The target is the bacterial glycine cleavage system H protein.

Target sequence: MSGLPENLAYTDSHAWLRKDDDGLVTLGVTEYGQSLLGDLVFIQFPEIGAHIDEGDTIVTLESVKSAWDVLAPVTMTIEAINEELVDQPERVNEDAFGEGWLVRVRVNEELDTLMDADAYKDFASE

Starting minibinder sequence: MREEVERAFRLARIIAEALIEEGKKKEAIKVIREAYKLAYKYLSLEEEKELIEKYFRPLLNKIAQ

The predicted pose of the binder on its target:
Amino acid sequence: MSGLPENLAYTDSHAWLRKDDDGLVTLGVTEYGQSLLGDLVFIQFPEIGAHIDEGDTIVTLESVKSAWDVLAPVTMTIEAINEELVDQPERVNEDAFGEGWLVRVRVNEELDTLMDADAYKDFASE
Amino acid sequence: MREEVERAFRLARIIAEALIEEGKKKEAIKVIREAYKLAYKYLSLEEEKELIEKYFRPLLNKIAQ
Repeated sequence: MSGLPENLAYTDSHAWLRKDDDGLVTLGVTEYGQSLLGDLVFIQFPEIGAHIDEGDTIVTLESVKSAWDVLAPVTMTIEAINEELVDQPERVNEDAFGEGWLVRVRVNEELDTLMDADAYKDFASE
Repeated sequence: MREEVERAFRLARIIAEALIEEGKKKEAIKVIREAYKLAYKYLSLEEEKELIEKYFRPLLNKIAQ
């Protein structure tokens, strides 16, 4: 649990969000989330340019255990997907906070209502 | 187009089922992933989801066992 980056926002669907220098937000699943999910078979990405309302599915992760929907914590527009994951979805399992990033999105809301690392640690630790 | 990708999904299901029964889960996953990549490349997201649910959902459940 001490491996949680402190400069990220977190969700109760085990997503992390990082506001990047270009004003976009990069989103992926946490190390803990990928450990629960298990080995990925493939990822179902949204279309680039898609408008996704708060609470709707951003991506679906299909694993050897189950399908997980990563939900939008705020309304967003998809600007990019990590196309390397089409062929190598295991990057999510191997480097969840780095090369395993899922999408880059544009948001019109601040992320300060989402969990910080300490809050997510408490949520995830049960 | 859609018909060609769907034929690939049908073949992939047959091959993956056989691999799963032989205990070769990693190989089955690769067969499924290759079919998925065709749907990703050539079909709409909605068609991709349809084919995954129609052909691969039961296999993914078997792999999870």

All structures and effects on binding described here come from computational prediction, not measurement.

## Variant 1

What do I29Y and R57E do to the starting binder?

Result: The variant is predicted to bind more weakly, and the starting binder remains the working design. On binder helix 2, Ile29 rested against target Val41; Tyr29 also reaches Val64 and hydrogen-bonds to Asp39. On helix 3, Glu57 forfeits Arg57's salt bridge to target Glu62, probably being ill suited to an acidic neighbour. The binder shifts, and its Arg33 loses a salt bridge to target Glu90.

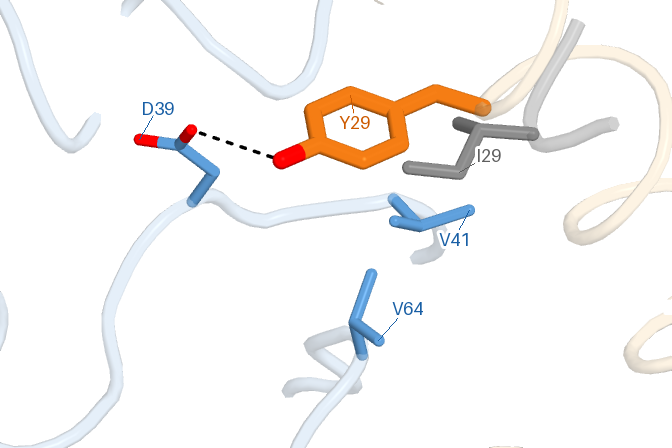
I29Y near target Asp39, Val41 and Val64, with the old side chain gray, the new one orange and target residues blue. Here and below, any dashes link polar atoms that lie close in one sampled model; the description keeps to bonds found in a majority of the models.

## Variant 2

How does the binder fare with I14L and L45P?

Result: The modelled interface improves, and both changes enter the working design. Position 14, on helix 1, has no lasting target contact either way. On helix 3, Pro45 gives up Leu45's packing against target Pro46 and Glu47. Elsewhere, binder Phe56 gains target Phe42 and Arg57 hydrogen-bonds to the backbone of Ser63 and Val64, while some helix 2 contacts lapse. The benefit may therefore be indirect.

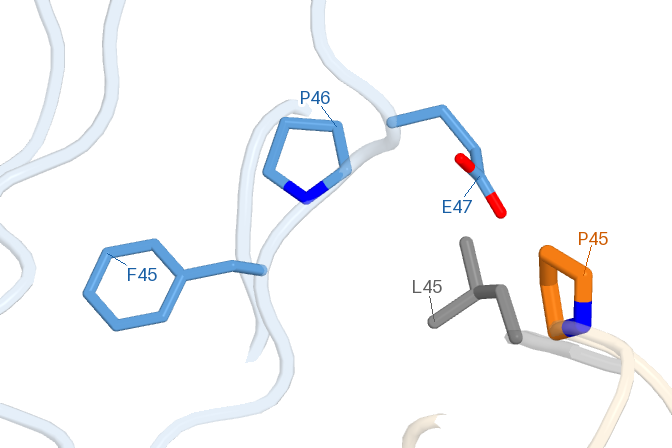
L45P with target Phe45, Pro46 and Glu47.

## Variant 3

What follows from R10K with L60E?

Result: This pair is inferior by the score and is set aside. Position 10, on helix 1, has no regular contact before or after. Leu60, on helix 3, lay against target Val41, whereas Glu60 meets Lys65 in a shifted pose. A carboxylate is plausibly a poor replacement beside that nonpolar valine.

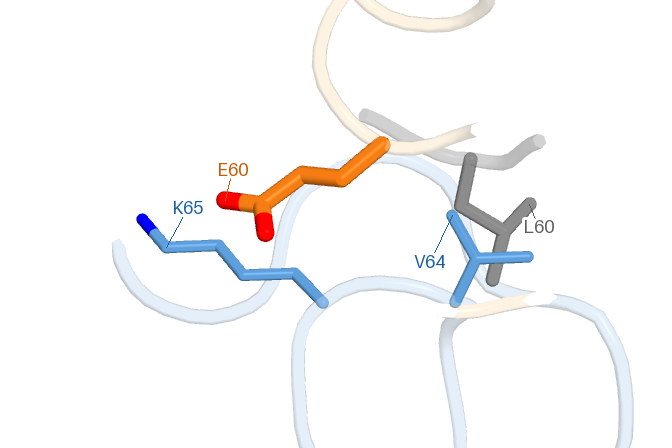
L60E near target Val64 and Lys65, with the old binder laid onto the new pose.

## Variant 4

How do Y40E and F56R affect the interface?

Result: The modelled interface deteriorates sharply, so neither is kept. Binder Tyr40, on helix 2, packed against target Val86, and Phe56 against Phe42. The variant cannot be placed reliably on the target. Replacing aromatic rings with charges probably removes useful nonpolar packing.

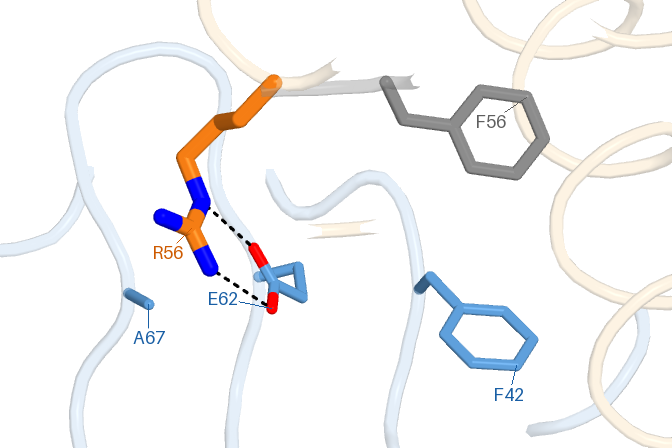
F56R with target Phe42, Glu62 and Ala67.

## Variant 5

What happens with Y40V and I52R?

Result: Predicted binding is weaker, and the working design stands. Binder Val40 touches target Phe42 instead of Val86. On helix 3, Arg52 trades Ile52's packing on target Phe42 and Gln44 for a salt bridge to Glu62. Meanwhile binder Arg57 loses its own bridge to Glu62, and Ile32 and Phe56 leave Phe42. The new charge pair seems only to replace an existing one, at a cost in packing.

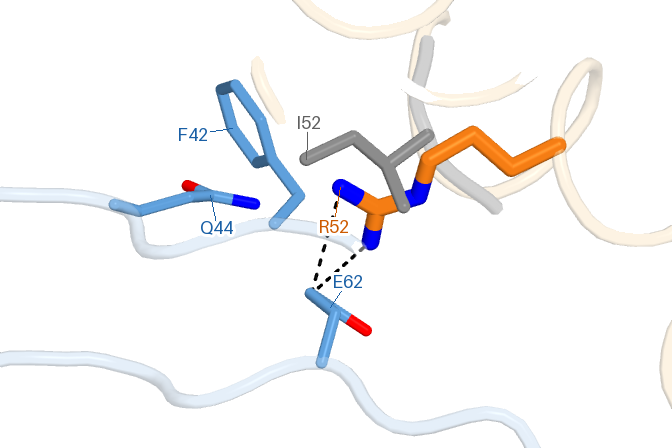
I52R with target Phe42, Gln44 and Glu62.

## Variant 6

What is the effect of I29L and I63Y?

Result: The variant is inferior by the score and is dropped. In the working design, Ile29 touches target Val41 and Val64, and Ile63, on helix 3, also meets Val64. Leu29 retains only Val41, and Tyr63 finds no steady partner. Losing nonpolar cover on Val64 may explain the decline.

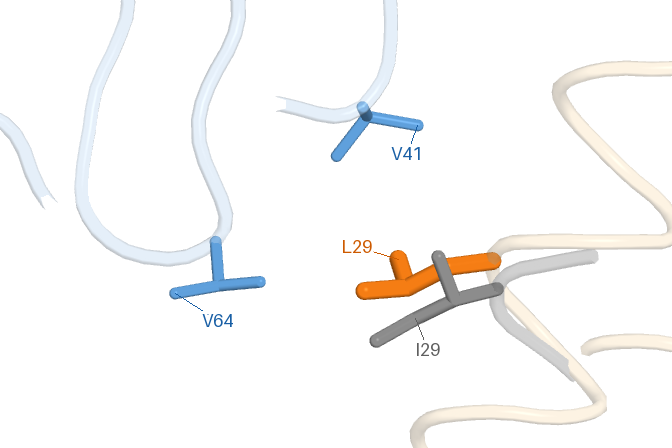
I29L with target Val41 and Val64.

## Variant 7

How does the binder respond to I29W and L60R?

Result: It is predicted to bind more tightly, and this becomes the working design. Trp29 keeps target Val41 and Val64, now with a broad ring. Arg60 leaves Leu60's partner, Val41, to form a salt bridge with target Glu62, hydrogen-bond to the backbone of Ser63 and Ser66, and lie along Val64, Lys65 and Ser66. Arginine's length and hydrogen-bond donors appear well matched to this loop, though Trp29 may share the credit. Binder Tyr36 also gains contacts with target Ile43 and Val86.

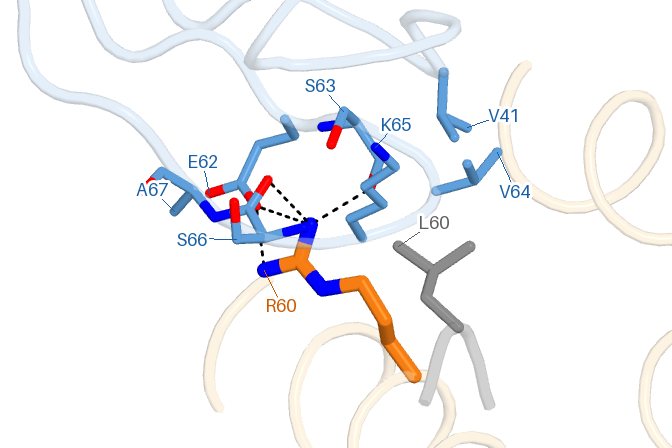
L60R with target Val41 and the stretch from Glu62 to Ala67.

## Variant 8

What comes of R33Y with R60Q?

Result: Predicted binding is far weaker, and both arginines stay. Binder Arg33, on helix 2, hydrogen-bonded to the backbone of target Leu40 and Val41, packed on Pro89 and paired with Glu90. Arg60 paired with Glu62. No dependable pose emerges for the variant, perhaps because neither tyrosine nor glutamine can supply those salt bridges.

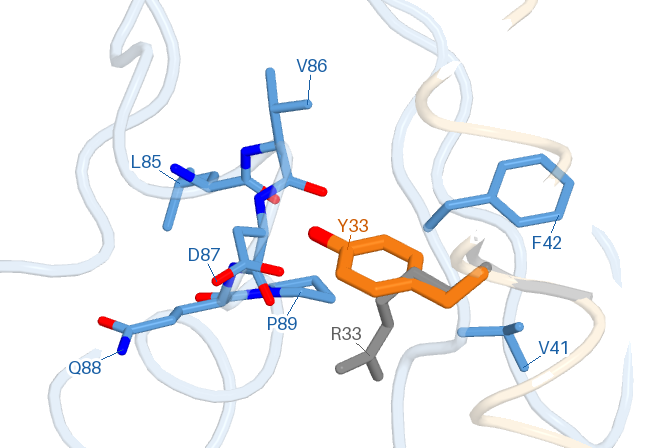
R33Y near target Val41, Phe42, Asp87 and Pro89, with the variant laid onto the earlier design's pose.

## Variant 9

How does K37E combined with R60D fare?

Result: The modelled interface deteriorates greatly, and the pair is discarded. Binder Lys37, on helix 2, formed a salt bridge with target Asp87, as Arg60 did with Glu62. The variant's position is uncertain, but reversing both charges would be expected to turn attraction into repulsion.

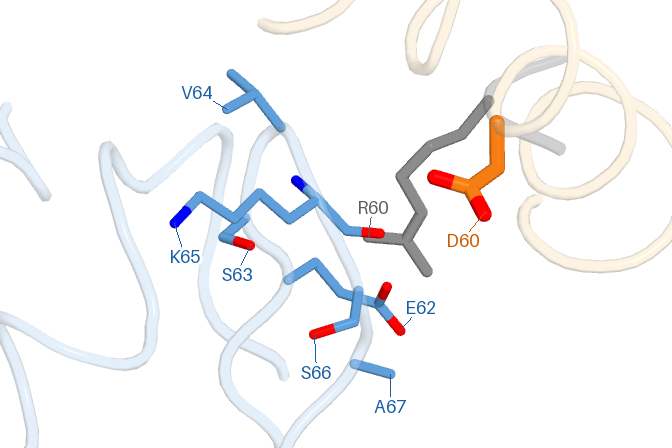
R60D beside target Glu62 through Ala67, with the variant laid onto the earlier design's pose.

## Variant 10

What do Y36F and F56R bring?

Result: They are far inferior by the score and are not adopted. Binder Tyr36, on helix 2, touched target Phe42, Ile43 and Val86 and hydrogen-bonded to the Ile43 backbone. Phe56 packed against Val41, Phe42 and Glu62. The prediction settles on no convincing arrangement. F56R also featured in the large decline of variant 4, making it the likelier cause, although it is not tested alone.

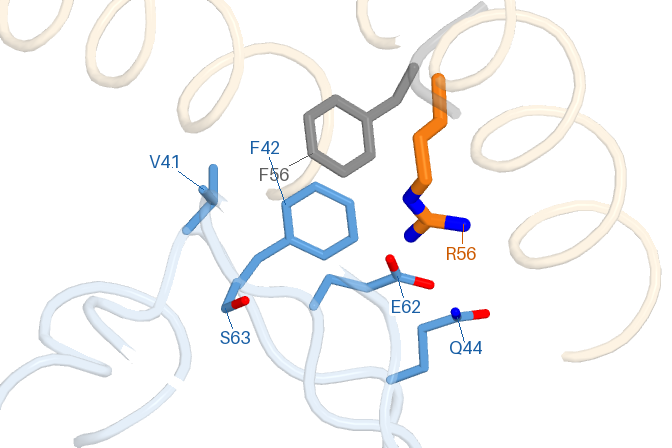
F56R near target Val41, Phe42 and Glu62, with the variant laid onto the earlier design's pose.

## Variant 11

What happens with F56M and R57A?

Result: The binder is predicted to bind much more weakly, so the working design is unchanged. Met56 only grazes target Val64, abandoning Phe56's contacts with Val41, Phe42 and Glu62. Ala57 cannot make the salt bridge to Glu62, and the binder moves. A flexible nonpolar chain may not substitute for the ring, but the lost charge could matter too.

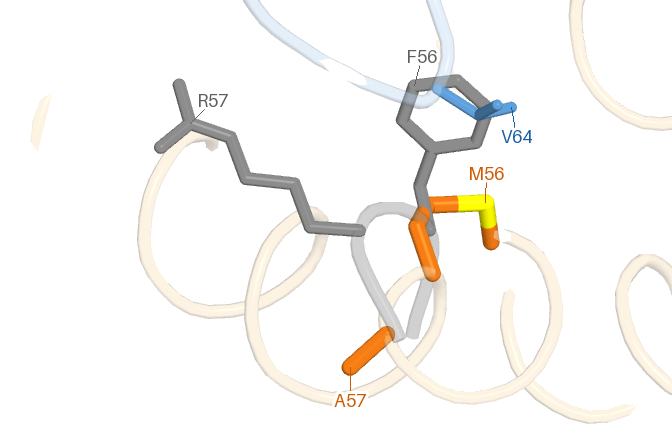
F56M and R57A near target Val64, with the old binder laid onto the new pose.

## Variant 12

How do K37R and Y40P affect the design?

Result: The modelled interface deteriorates severely, and neither carries forward. Binder Lys37 paired with target Asp87, while Tyr40 packed on Ile81 and Val86 and hydrogen-bonded to Glu83. The variant has no trustworthy pose. Arginine preserves the charge, so proline is the stronger suspect: it removes the ring and may distort helix 2.

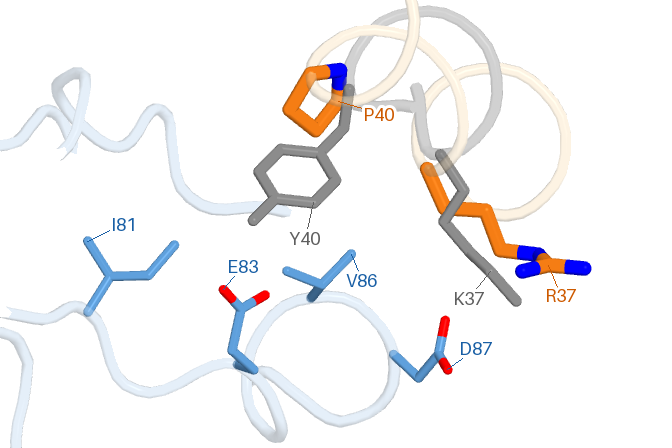
K37R and Y40P with target Ile81, Glu83, Val86 and Asp87.

## Variant 13

What results from F56L and R60Y?

Result: The variant is greatly inferior by the score and is left behind. Leu56 holds none of Phe56's target contacts. Tyr60 touches target Val64 but lacks Arg60's salt bridge and backbone hydrogen bonds. The binder shifts and its Arg33 parts from target Glu90, suggesting that these helix 3 residues help position the whole interface.

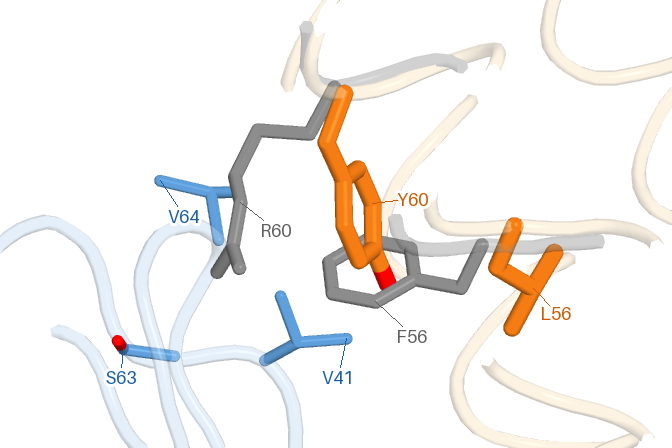
R60Y and F56L near target Val41, Ser63 and Val64, with the old binder laid onto the new pose.

## Variant 14

How does the binder do with K37G and R57Y?

Result: Much weaker binding is predicted, and the changes are rejected. Gly37 loses the salt bridge to target Asp87 and merely brushes Val86. Tyr57 packs against target Glu62 and hydrogen-bonds to it, but without arginine's charge. Losing both charge pairs probably outweighs that contact, and glycine may also loosen the helix.

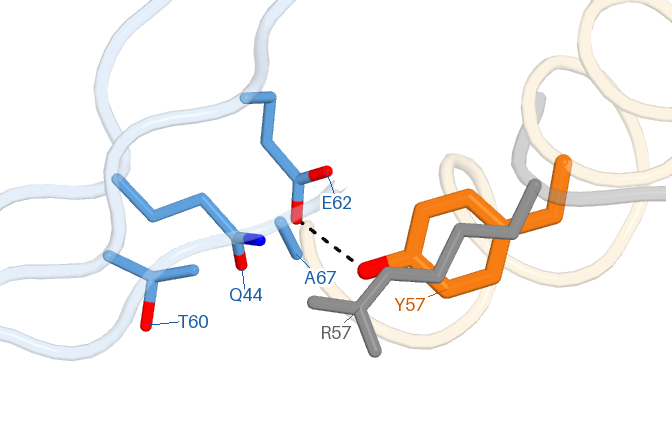
R57Y with target Gln44, Thr60, Glu62 and Ala67.

## Variant 15

What is the outcome of P45V with R60L?

Result: The modelled interface deteriorates markedly, and the working design holds. Binder Pro45 touched target Glu47, and Arg60 engaged Glu62 and the adjoining loop. The variant's placement is unresolved. Leucine cannot make arginine's polar contacts, yet earlier designs docked with Leu60, so that loss may not explain the whole decline.

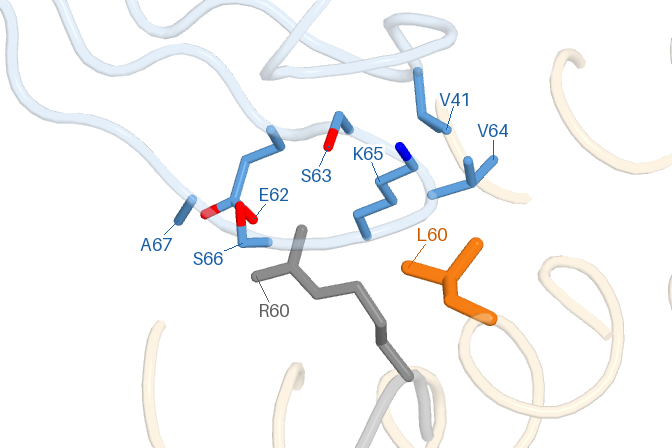
R60L with target Val41 and Glu62 through Ala67.

## Variant 16

What follows from Y40I and R60V?

Result: This pair is far inferior by the score and is not retained. No reliable complex is predicted. Ile40 cannot reproduce Tyr40's hydrogen bond to target Glu83, nor Val60 the bonds from Arg60 to Glu62 and the loop backbone. Both replacements are shorter and branch close to the backbone, which may also hamper packing.

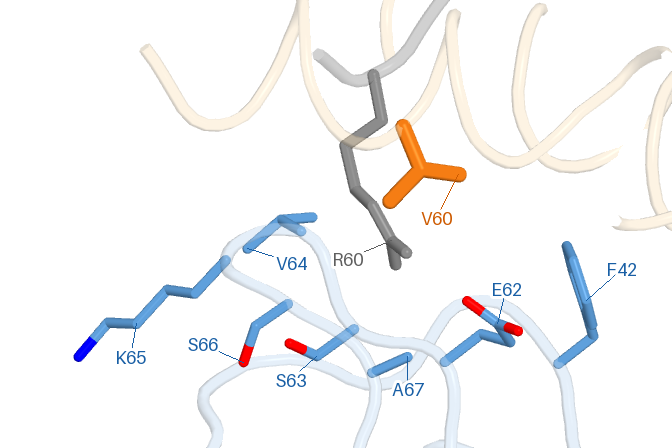
R60V with target Phe42 and Glu62 through Ala67.

## Variant 17

How do I32M and Y36H affect the interface?

Result: The variant is superior by the score and becomes the working design. On helix 2, Met32 only skims target Phe42, against which Ile32 packed. His36 keeps a ring on Phe42 but gives up Tyr36's contacts with Ile43 and Val86, including the backbone hydrogen bond. The contacts do not explain the improvement.

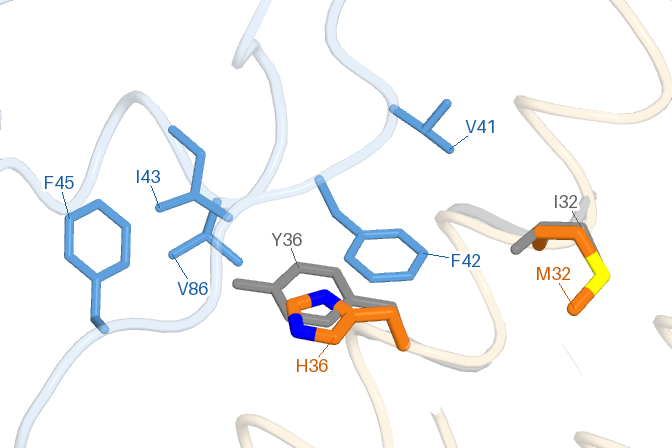
Y36H and I32M with target Val41, Phe42, Ile43, Phe45 and Val86.

## The final design

Variant 17 is the best overall and is predicted to bind far more tightly than the starting binder. It carries I14L, I29W, I32M, Y36H, L45P and L60R.

Final sequence: MREEVERAFRLARLIAEALIEEGKKKEAWKVMREAHKLAYKYLSPEEEKELIEKYFRPLRNKIAQ

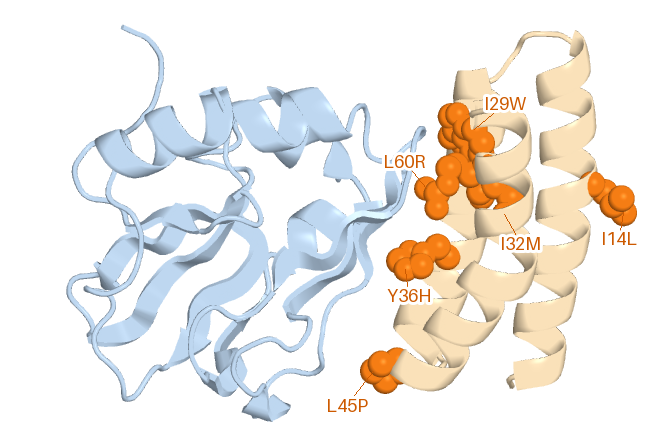
The whole final complex, with the target pale blue, the binder pale orange and side chains that differ from the start as orange spheres.

## What does this target want from a binder?

The predictions favor nonpolar packing on target Val41, Phe42 and Val64, flanked by positive charges. Binder helices 2 and 3 carry the interface. Because changes came in pairs, individual preferences are inferences.

For packing, the favored binder residues are Trp29 over Val41 and Val64, Phe56 over Val41 and Phe42, and Ile52 against Phe42 and Gln44. Tyr40 suits target Ile81 and Val86 while hydrogen-bonding to Glu83. Position 36 accommodates histidine or tyrosine against Phe42.

For charge pairing, the predictions favor binder Arg33 at target Glu90, Lys37 at Asp87, and Arg57 and Arg60 at Glu62. Arg33 and Arg60 also hydrogen-bond to the target's backbone.

The predictions disfavor acidic residues at binder positions 37, 57 and 60, neutral replacements for the basic residues above, and loss of the ring at 40 or 56. Adding positive charge at the expense of packing, as at 52 and 56, also accompanies weaker predicted binding.